Reading an antibody interface on a Pseudomonas carrier protein

The starting design is an antibody Fv whose loops sit against a largely helical patch of a Pseudomonas carrier domain-containing protein. All structures and effects here come from comparing computed models, and none is measured.

Target: MVSSLERVEIEREVIEILSGSLMQSDRLIGSDSQLVKDLYVDSIVLIEMILELNERFGIELFEVEVAEWKTVREICRSVESCIVQKL

Starting design: VH: QVQLQQSGPGLVKPSQTLSLTCGISGDSIDAILALWNWLRQSPSRGLEWLGRTDPKFEGRNDYAVSMKSRITINPDTSRNQFSLQLNSVTPEDTAVYYCARGKIYVRSGVLVGFDVWGRGTLVTVSS VL: QSVLTQPPSASGTPGQRVTISCSGSSSNIGYREVNWYQQVPGKPPKLLIYYNDKRPSGVSDRFSGSKSGTSASLAISGLQSEDEADYYCEATERGTRDAVFGGGTKLTVL

A model of the two together, with the target as the first chain:
Amino acid sequence: MVSSLERVEIEREVIEILSGSLMQSDRLIGSDSQLVKDLYVDSIVLIEMILELNERFGIELFEVEVAEWKTVREICRSVESCIVQKL
Amino acid sequence: QVQLQQSGPGLVKPSQTLSLTCGISGDSIDAILALWNWLRQSPSRGLEWLGRTDPKFEGRNDYAVSMKSRITINPDTSRNQFSLQLNSVTPEDTAVYYCARGKIYVRSGVLVGFDVWGRGTLVTVSS
Amino acid sequence: QSVLTQPPSASGTPGQRVTISCSGSSSNIGYREVNWYQQVPGKPPKLLIYYNDKRPSGVSDRFSGSKSGTSASLAISGLQSEDEADYYCEATERGTRDAVFGGGTKLTVL
């Protein structure tokens, strides 16, 4: 369904959005970064990120998946899944 | 069904600390898509947001700019409740105090305001 | 002084359409969505409209909201005596993340 190149681009876009929402110059955001423990994401940042993700990818993220997010990788998986469903 | 149950004294003397507690039933205080708020309402000042806690994400509490120096909101996840402490009260702090849930609906891409409210607690600050 | 400006009162007769305005600035209404609350005397506020124009389950489609620029509006069509209440608008203030309210509008049904 989604190619390796598309997954790399999804990850790049997610990290860019997260970086912008956090207003940090920390260049060590990776797919294994933990949202709470490493990045100090709170619900307000999460809301802003979700709105940007939905707009950027033309998707609608699911509450059940969002509730389970712990790492950047899980965000990327959710975005990928939503993109596949739209196709 | 989510319900909020408030408790605490209705009379506080000036310069003392106002303390209230909000118990949560039908939801968990550490739910990822909920924020837990304190608000108040008086005839002279109307409806005011005081602050919120976000215990699921170990992020910051947010306090109204006007209240930051005097307010503390503490979650207690083991009791599924959260508290308000307002220090150094004056008669201008007399109001009905509410706790409220702020809900996030991710599927629609929407932030929701305060969708569940406590019944309110009148707190009078008087000698 | 409330951050958002509402008329202090509004009125109408049963069956009429009434609108309640809410005026803010680029840092609140112009920045994020507007919510509306209905408060019947003696009760806490109740969420009536969220995200500018969306209704929670159980709210009549006689209630509608809109937003343009730095202003928002609540409309009530087919006015009924049970609509007699106070109505508040609310938005998020940029930077501080404060929730900010209007002063409220007392609606009287004549």

Binder residues are marked HC (heavy chain) or LC (light chain) and numbered sequentially along each chain; unmarked residues are the target's. HC Phe57 lies against Val36, Leu46 and residues 41 to 43, while HC Asp54 hydrogen-bonds to Ser43. The third HC loop covers Ile47, Ile50 and Leu61. LC Arg32 and LC Arg97 form salt bridges with Glu48 and Asp42. Each mutant is made from, and compared with, the best design so far.

1. Problem: HC Ile32 touches Ala67, HC Leu33 touches Glu63, and HC Leu111 touches Ile47. Suppose leucine, glutamate and aspartate take their respective places. Is that a predicted upgrade for binding? Solution: No, a downgrade. The mutant finds no reliable pose. Acids probably suit neither Glu63 nor oily Ile47, though no substitution is tested alone.

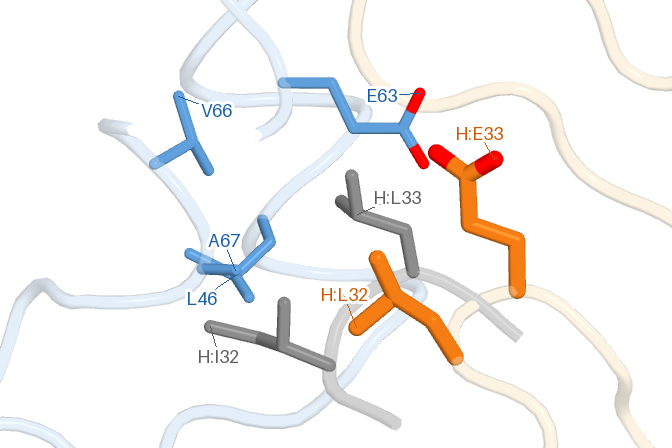
HC Ile32 to leucine and HC Leu33 to glutamate near Glu63 and Ala67, with old side chains gray, new ones orange and target residues blue. These views use one predicted model apiece and draw its polar contacts as dashes; the text follows the consensus of the predictions, so the two can differ.

2. Problem: HC Leu35 and HC Asp54 meet Ser43, and HC Phe57 covers the patch around Val36. Is predicted binding lower or higher with histidine, arginine and threonine, respectively? Solution: Much lower. The model cannot place the binder with confidence, plausibly because the aromatic ring and the Ser43 hydrogen-bond partner disappear together.

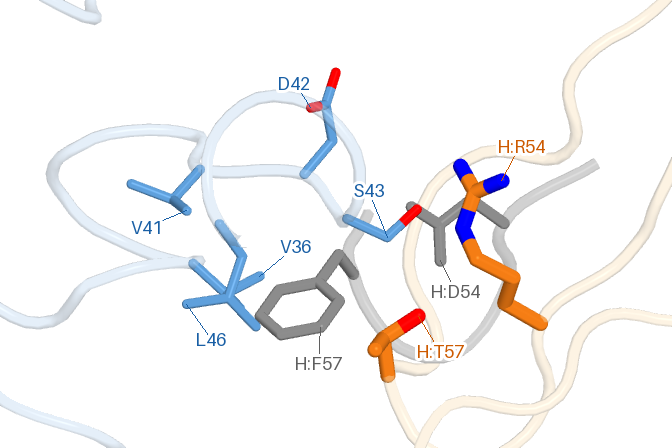
HC Phe57 to threonine and HC Asp54 to arginine, with Val36, Asp42 and Ser43.

3. Problem: HC Ser108 has a backbone hydrogen bond to Glu60, and LC Thr92 has no lasting contact. Is predicted binding worse or better with arginine in place of both, plus tyrosine in place of HC Phe57 beside Val36? Solution: Better, and all three carry forward. LC Arg92 forms a salt bridge with Glu48, HC Tyr57 keeps most of the ring's contacts, and HC Arg108 only grazes Leu51. The new charge pair is a plausible but unisolated cause.

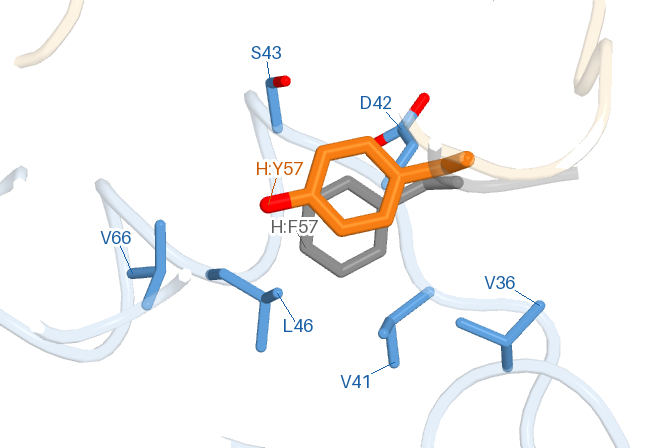
HC Phe57 to tyrosine, with Val36, Asp42, Ser43 and Leu46.

4. Problem: HC Ile32 now lacks a steady partner, HC Tyr57 rests near Val36, and HC Val110 brushes Ile47. Would serine, phenylalanine and alanine, respectively, be a predicted upgrade? Solution: Yes, an upgrade, and all are kept. Their own contacts hardly change, but HC Leu33 and HC Lys56 gain contact with Ala67. Smaller side chains may let the loops settle closer.

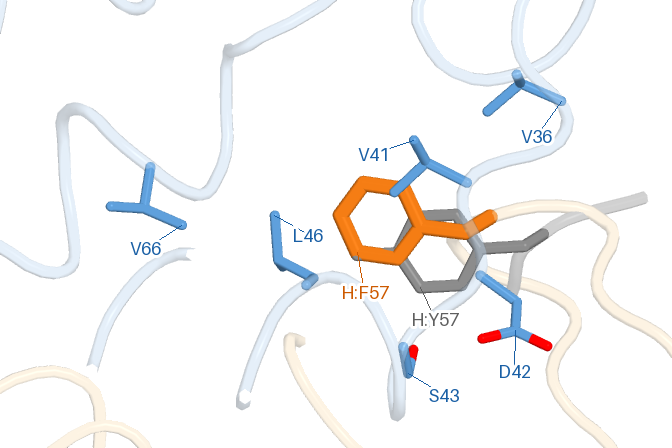
HC Tyr57 to phenylalanine, with Val36, Asp42, Ser43 and Leu46.

5. Problem: HC Lys103 just reaches Glu63. Is predicted binding lower or higher with arginine in its place? Solution: Neither; essentially the same, so lysine stays. Arginine forms a salt bridge with Glu63, but exchanging one positive residue for another may add little.

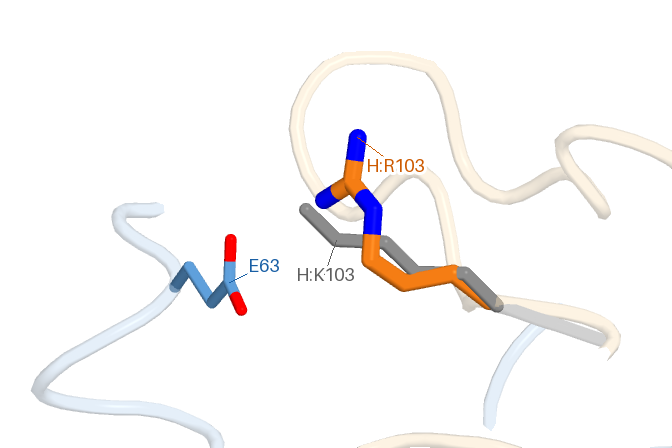
HC Lys103 to arginine, with Glu63.

6. Problem: HC Ile104 and HC Leu111 press on Ile47, while HC Gly109 skims Ile47, Ile50 and Leu51. Is predicted binding worse or better with methionine at HC 104, phenylalanine at HC 109 and isoleucine at HC 111? Solution: Much worse. All three touch Ile47, but HC Leu33 loses Ala67, and HC Leu35 and HC Asp54 lose packing against Ser43. Added bulk may lever the neighboring loops away.

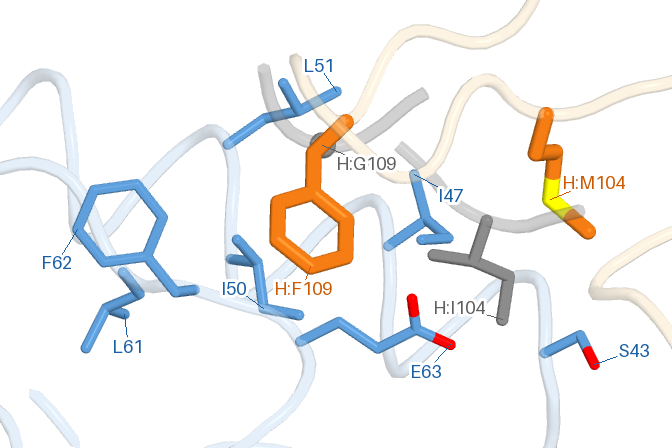
HC Gly109 to phenylalanine and HC Ile104 to methionine, with Ser43, Ile47 and Ile50.

7. Problem: HC Phe57 spans Val36 to Leu46, HC Arg60 grazes Asp42, and HC Lys103 grazes Glu63. Would leucine, aspartate and aspartate, respectively, upgrade predicted binding? Solution: No, a large downgrade. HC Leu57 retains only Asp42, and the new acids lie near Asp42 and Glu48. Lost packing and charge repulsion probably both contribute.

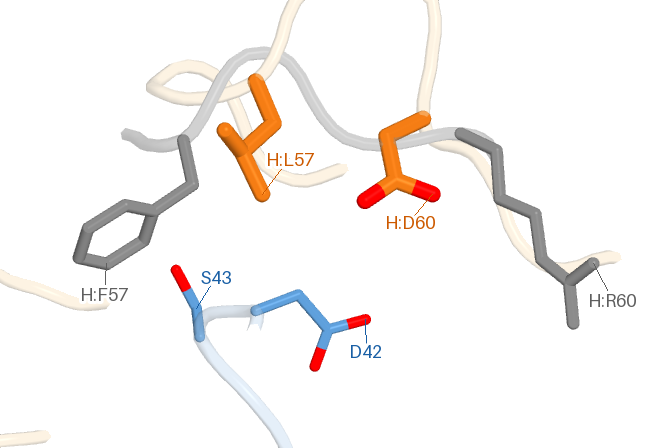
HC Phe57 to leucine and HC Arg60 to aspartate near Asp42 and Ser43, with the old binder laid onto the new pose.

8. Problem: HC Ala34 makes no steady target contact. Is predicted binding lower or higher with valine in its place? Solution: Lower. Valine also stays clear of the target. Nearby, HC Ser32 gains Ala67, while HC Phe57 trades Leu46 for Val41. These mixed changes do not explain the loss.

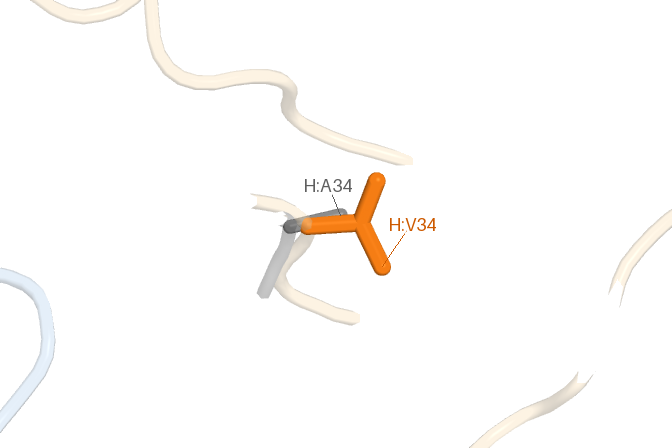
HC Ala34 to valine, with no target residue close enough to draw.

9. Problem: HC Gly59 brushes Asp42, HC Ala110 brushes Ile47, and HC Leu111 leans on Ile47. Is predicted binding worse or better with threonine, glycine and proline, respectively? Solution: Much worse. HC Thr59 reaches Tyr40 and HC Pro111 keeps Ile47, but HC Leu33 leaves Glu63 and Ala67. Each substitution alters backbone freedom, which may reshape the loops.

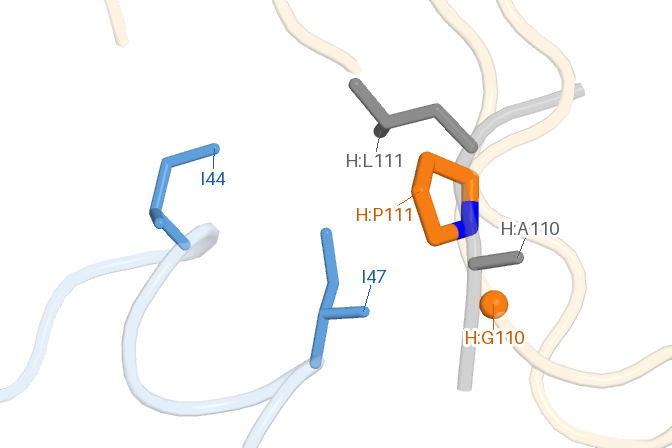
HC Leu111 to proline and HC Ala110 to glycine, with Ile44 and Ile47.

10. Problem: HC Arg52 grazes Ile44, HC Phe57 covers the Val36 patch, and LC Arg97 pairs with Asp42 and touches Ile44. Suppose isoleucine replaces the first and asparagine the others. Is that a predicted upgrade? Solution: No, a large downgrade. No dependable pose emerges, perhaps because both the ring and the salt bridge around Asp42 are gone.

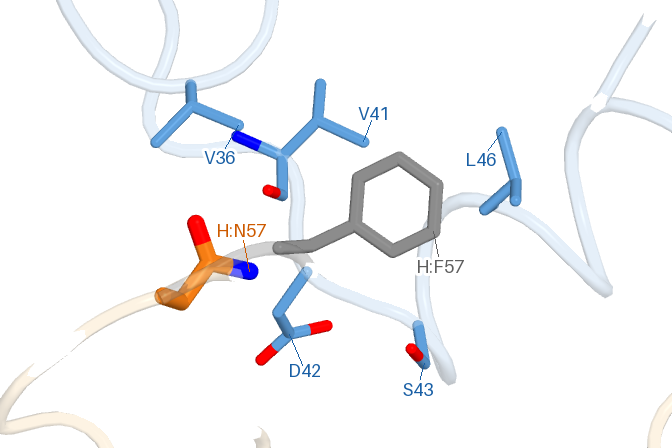
HC Phe57 to asparagine near Val36, Asp42 and Leu46, with the mutant laid onto the earlier design's pose.

11. Problem: HC Ile104 and HC Leu111 rest on Ile47, which HC Gly109 skims. Is predicted binding lower or higher with phenylalanine at HC 104, tryptophan at HC 109 and methionine at HC 111? Solution: Lower. Tryptophan spreads from Ile47 to Val66 and hydrogen-bonds to the Leu61 backbone. Yet HC Leu33 loses Glu63 and Ala67, and HC Leu35 loses Ser43, suggesting that the new packing displaces useful contacts.

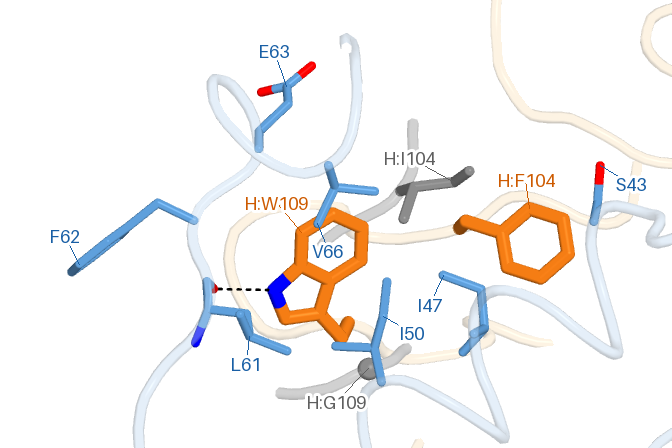
HC Gly109 to tryptophan and HC Ile104 to phenylalanine, with Ile47, Ile50, Leu61 and Val66.

12. Problem: HC Leu33 touches Glu63, Val66 and Ala67, HC Gly109 skims the helix around Ile50, and HC Leu111 meets Ile47. Is predicted binding worse or better with threonine, tyrosine and valine, respectively? Solution: Much worse. Tyrosine hydrogen-bonds to the Leu61 and Glu63 backbone, but the binder shifts and HC Thr33 holds nothing steadily. Again, a ring at HC 109 may crowd the fit.

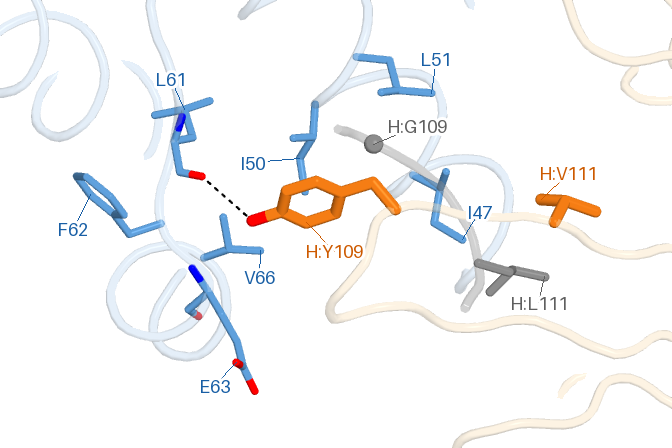
HC Gly109 to tyrosine and HC Leu111 to valine, with Ile47, Ile50, Leu61 and Glu63.

13. Problem: HC Leu111 lies against Ile47. Would glycine in its place be an upgrade for predicted binding? Solution: Yes, an upgrade, and it is kept. Glycine scarcely reaches Ile47 and some contacts elsewhere lapse, but HC Ser32 gains a hydrogen bond to the Ala67 backbone and HC Phe57 picks up Val41. Extra room or flexibility may help the binder seat itself.

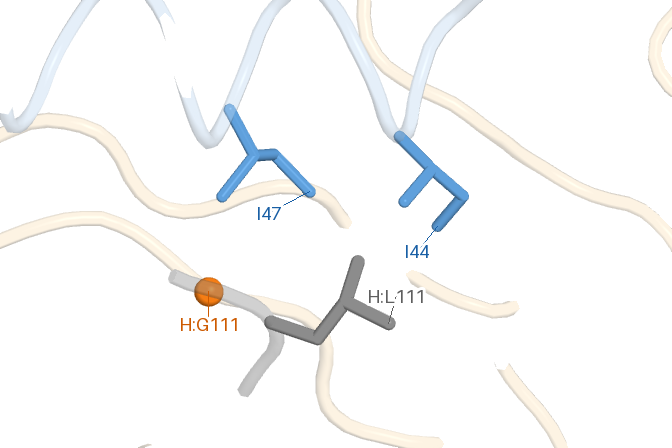
HC Leu111 to glycine, with Ile44 and Ile47.

14. Problem: HC Phe57 now touches Val36, Val41, Asp42 and Ser43. Is predicted binding lower or higher with tyrosine in its place? Solution: Neither; essentially the same, so phenylalanine stays. Tyrosine exchanges Val41 for Leu46. Either ring seems to serve, suggesting that the gains in mutants 3 and 4 come from their other substitutions.

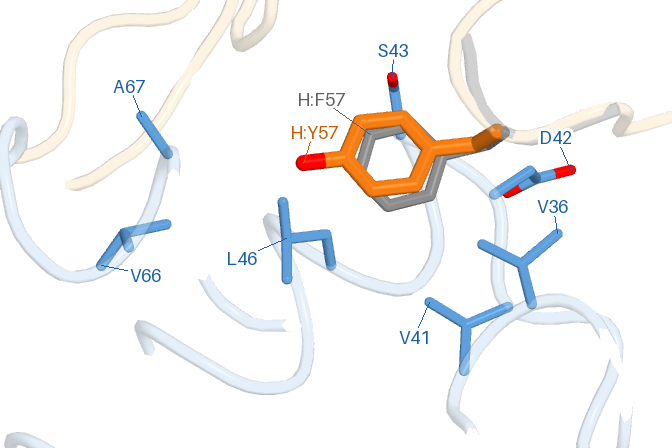
HC Phe57 to tyrosine, with Val36, Val41, Ser43 and Leu46.

15. Problem: HC Ile104 sits on Ile47. Is predicted binding worse or better with tryptophan in its place? Solution: Worse. Tryptophan adds Ser43, Leu46 and Val66, but HC Arg107 and HC Arg108 lose hydrogen bonds to Leu61 and Glu60. The large ring probably pushes the loop tip out of position.

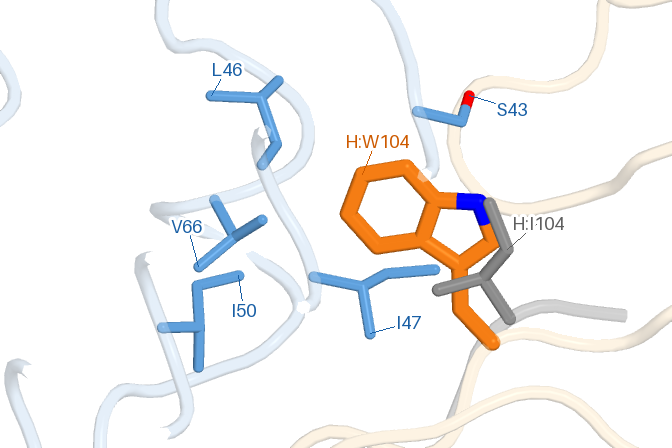
HC Ile104 to tryptophan, with Ser43, Leu46, Ile47 and Val66.

16. Problem: HC Tyr105 grazes Glu63, while LC Arg32 and LC Arg92 both pair with Glu48. Would phenylalanine, tyrosine and histidine, respectively, upgrade predicted binding? Solution: No, a large downgrade. LC Tyr32 hydrogen-bonds to Glu48, LC His92 only brushes Ile44, and HC Phe105 has no steady partner. Losing the Glu48 salt bridges is the likeliest cause, though it is not isolated.

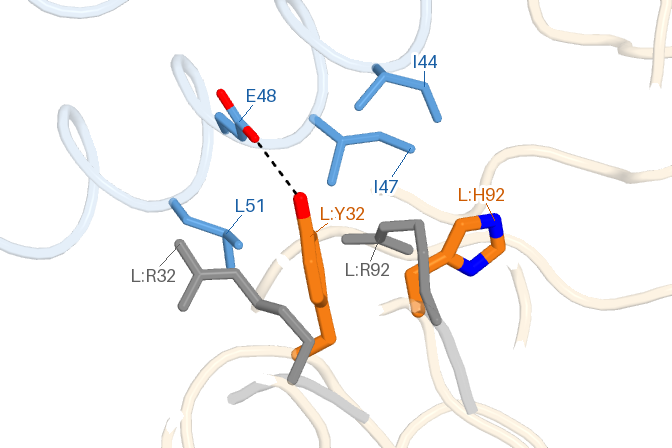
LC Arg32 to tyrosine and LC Arg92 to histidine, with Ile44, Ile47, Glu48 and Leu51.

The best design overall is mutant 13, with a confidently modelled interface and far better predicted binding than the start. It carries HC Ser32, HC Arg108, HC Ala110, HC Gly111 and LC Arg92.

Final design: VH: QVQLQQSGPGLVKPSQTLSLTCGISGDSIDASLALWNWLRQSPSRGLEWLGRTDPKFEGRNDYAVSMKSRITINPDTSRNQFSLQLNSVTPEDTAVYYCARGKIYVRRGAGVGFDVWGRGTLVTVSS VL: QSVLTQPPSASGTPGQRVTISCSGSSSNIGYREVNWYQQVPGKPPKLLIYYNDKRPSGVSDRFSGSKSGTSASLAISGLQSEDEADYYCEARERGTRDAVFGGGTKLTVL

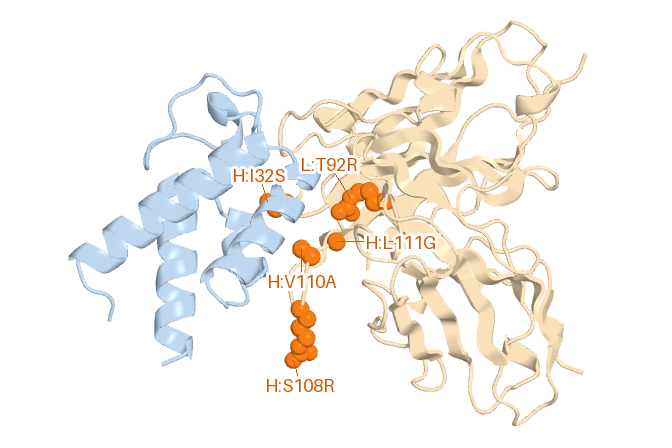
The final complex, with the target pale blue, the binder pale orange and side chains that differ from the start as orange spheres.

For this target, the predictions favor positive charge facing its acids: LC Arg32 and LC Arg92 at Glu48, LC Arg97 at Asp42, and HC Arg107 at Glu60. They favor phenylalanine or tyrosine at HC 57 against Val36, with HC Asp54 hydrogen-bonding to Ser43. Over the hydrophobic face around Ile47 and Ile50, they favor moderate side chains at HC 104 and HC 106, and glycine, alanine and glycine at HC 109 to 111. HC Ser32 and HC Leu33 hold the Ala67 edge.

They disfavor new acids near Asp42, Glu48 or Glu63, loss of the HC 57 ring, and added bulk at HC 34, HC 104 or HC 109, although several of these lessons rest on combined substitutions. In these models, a side chain that touches more of the target often costs contacts elsewhere.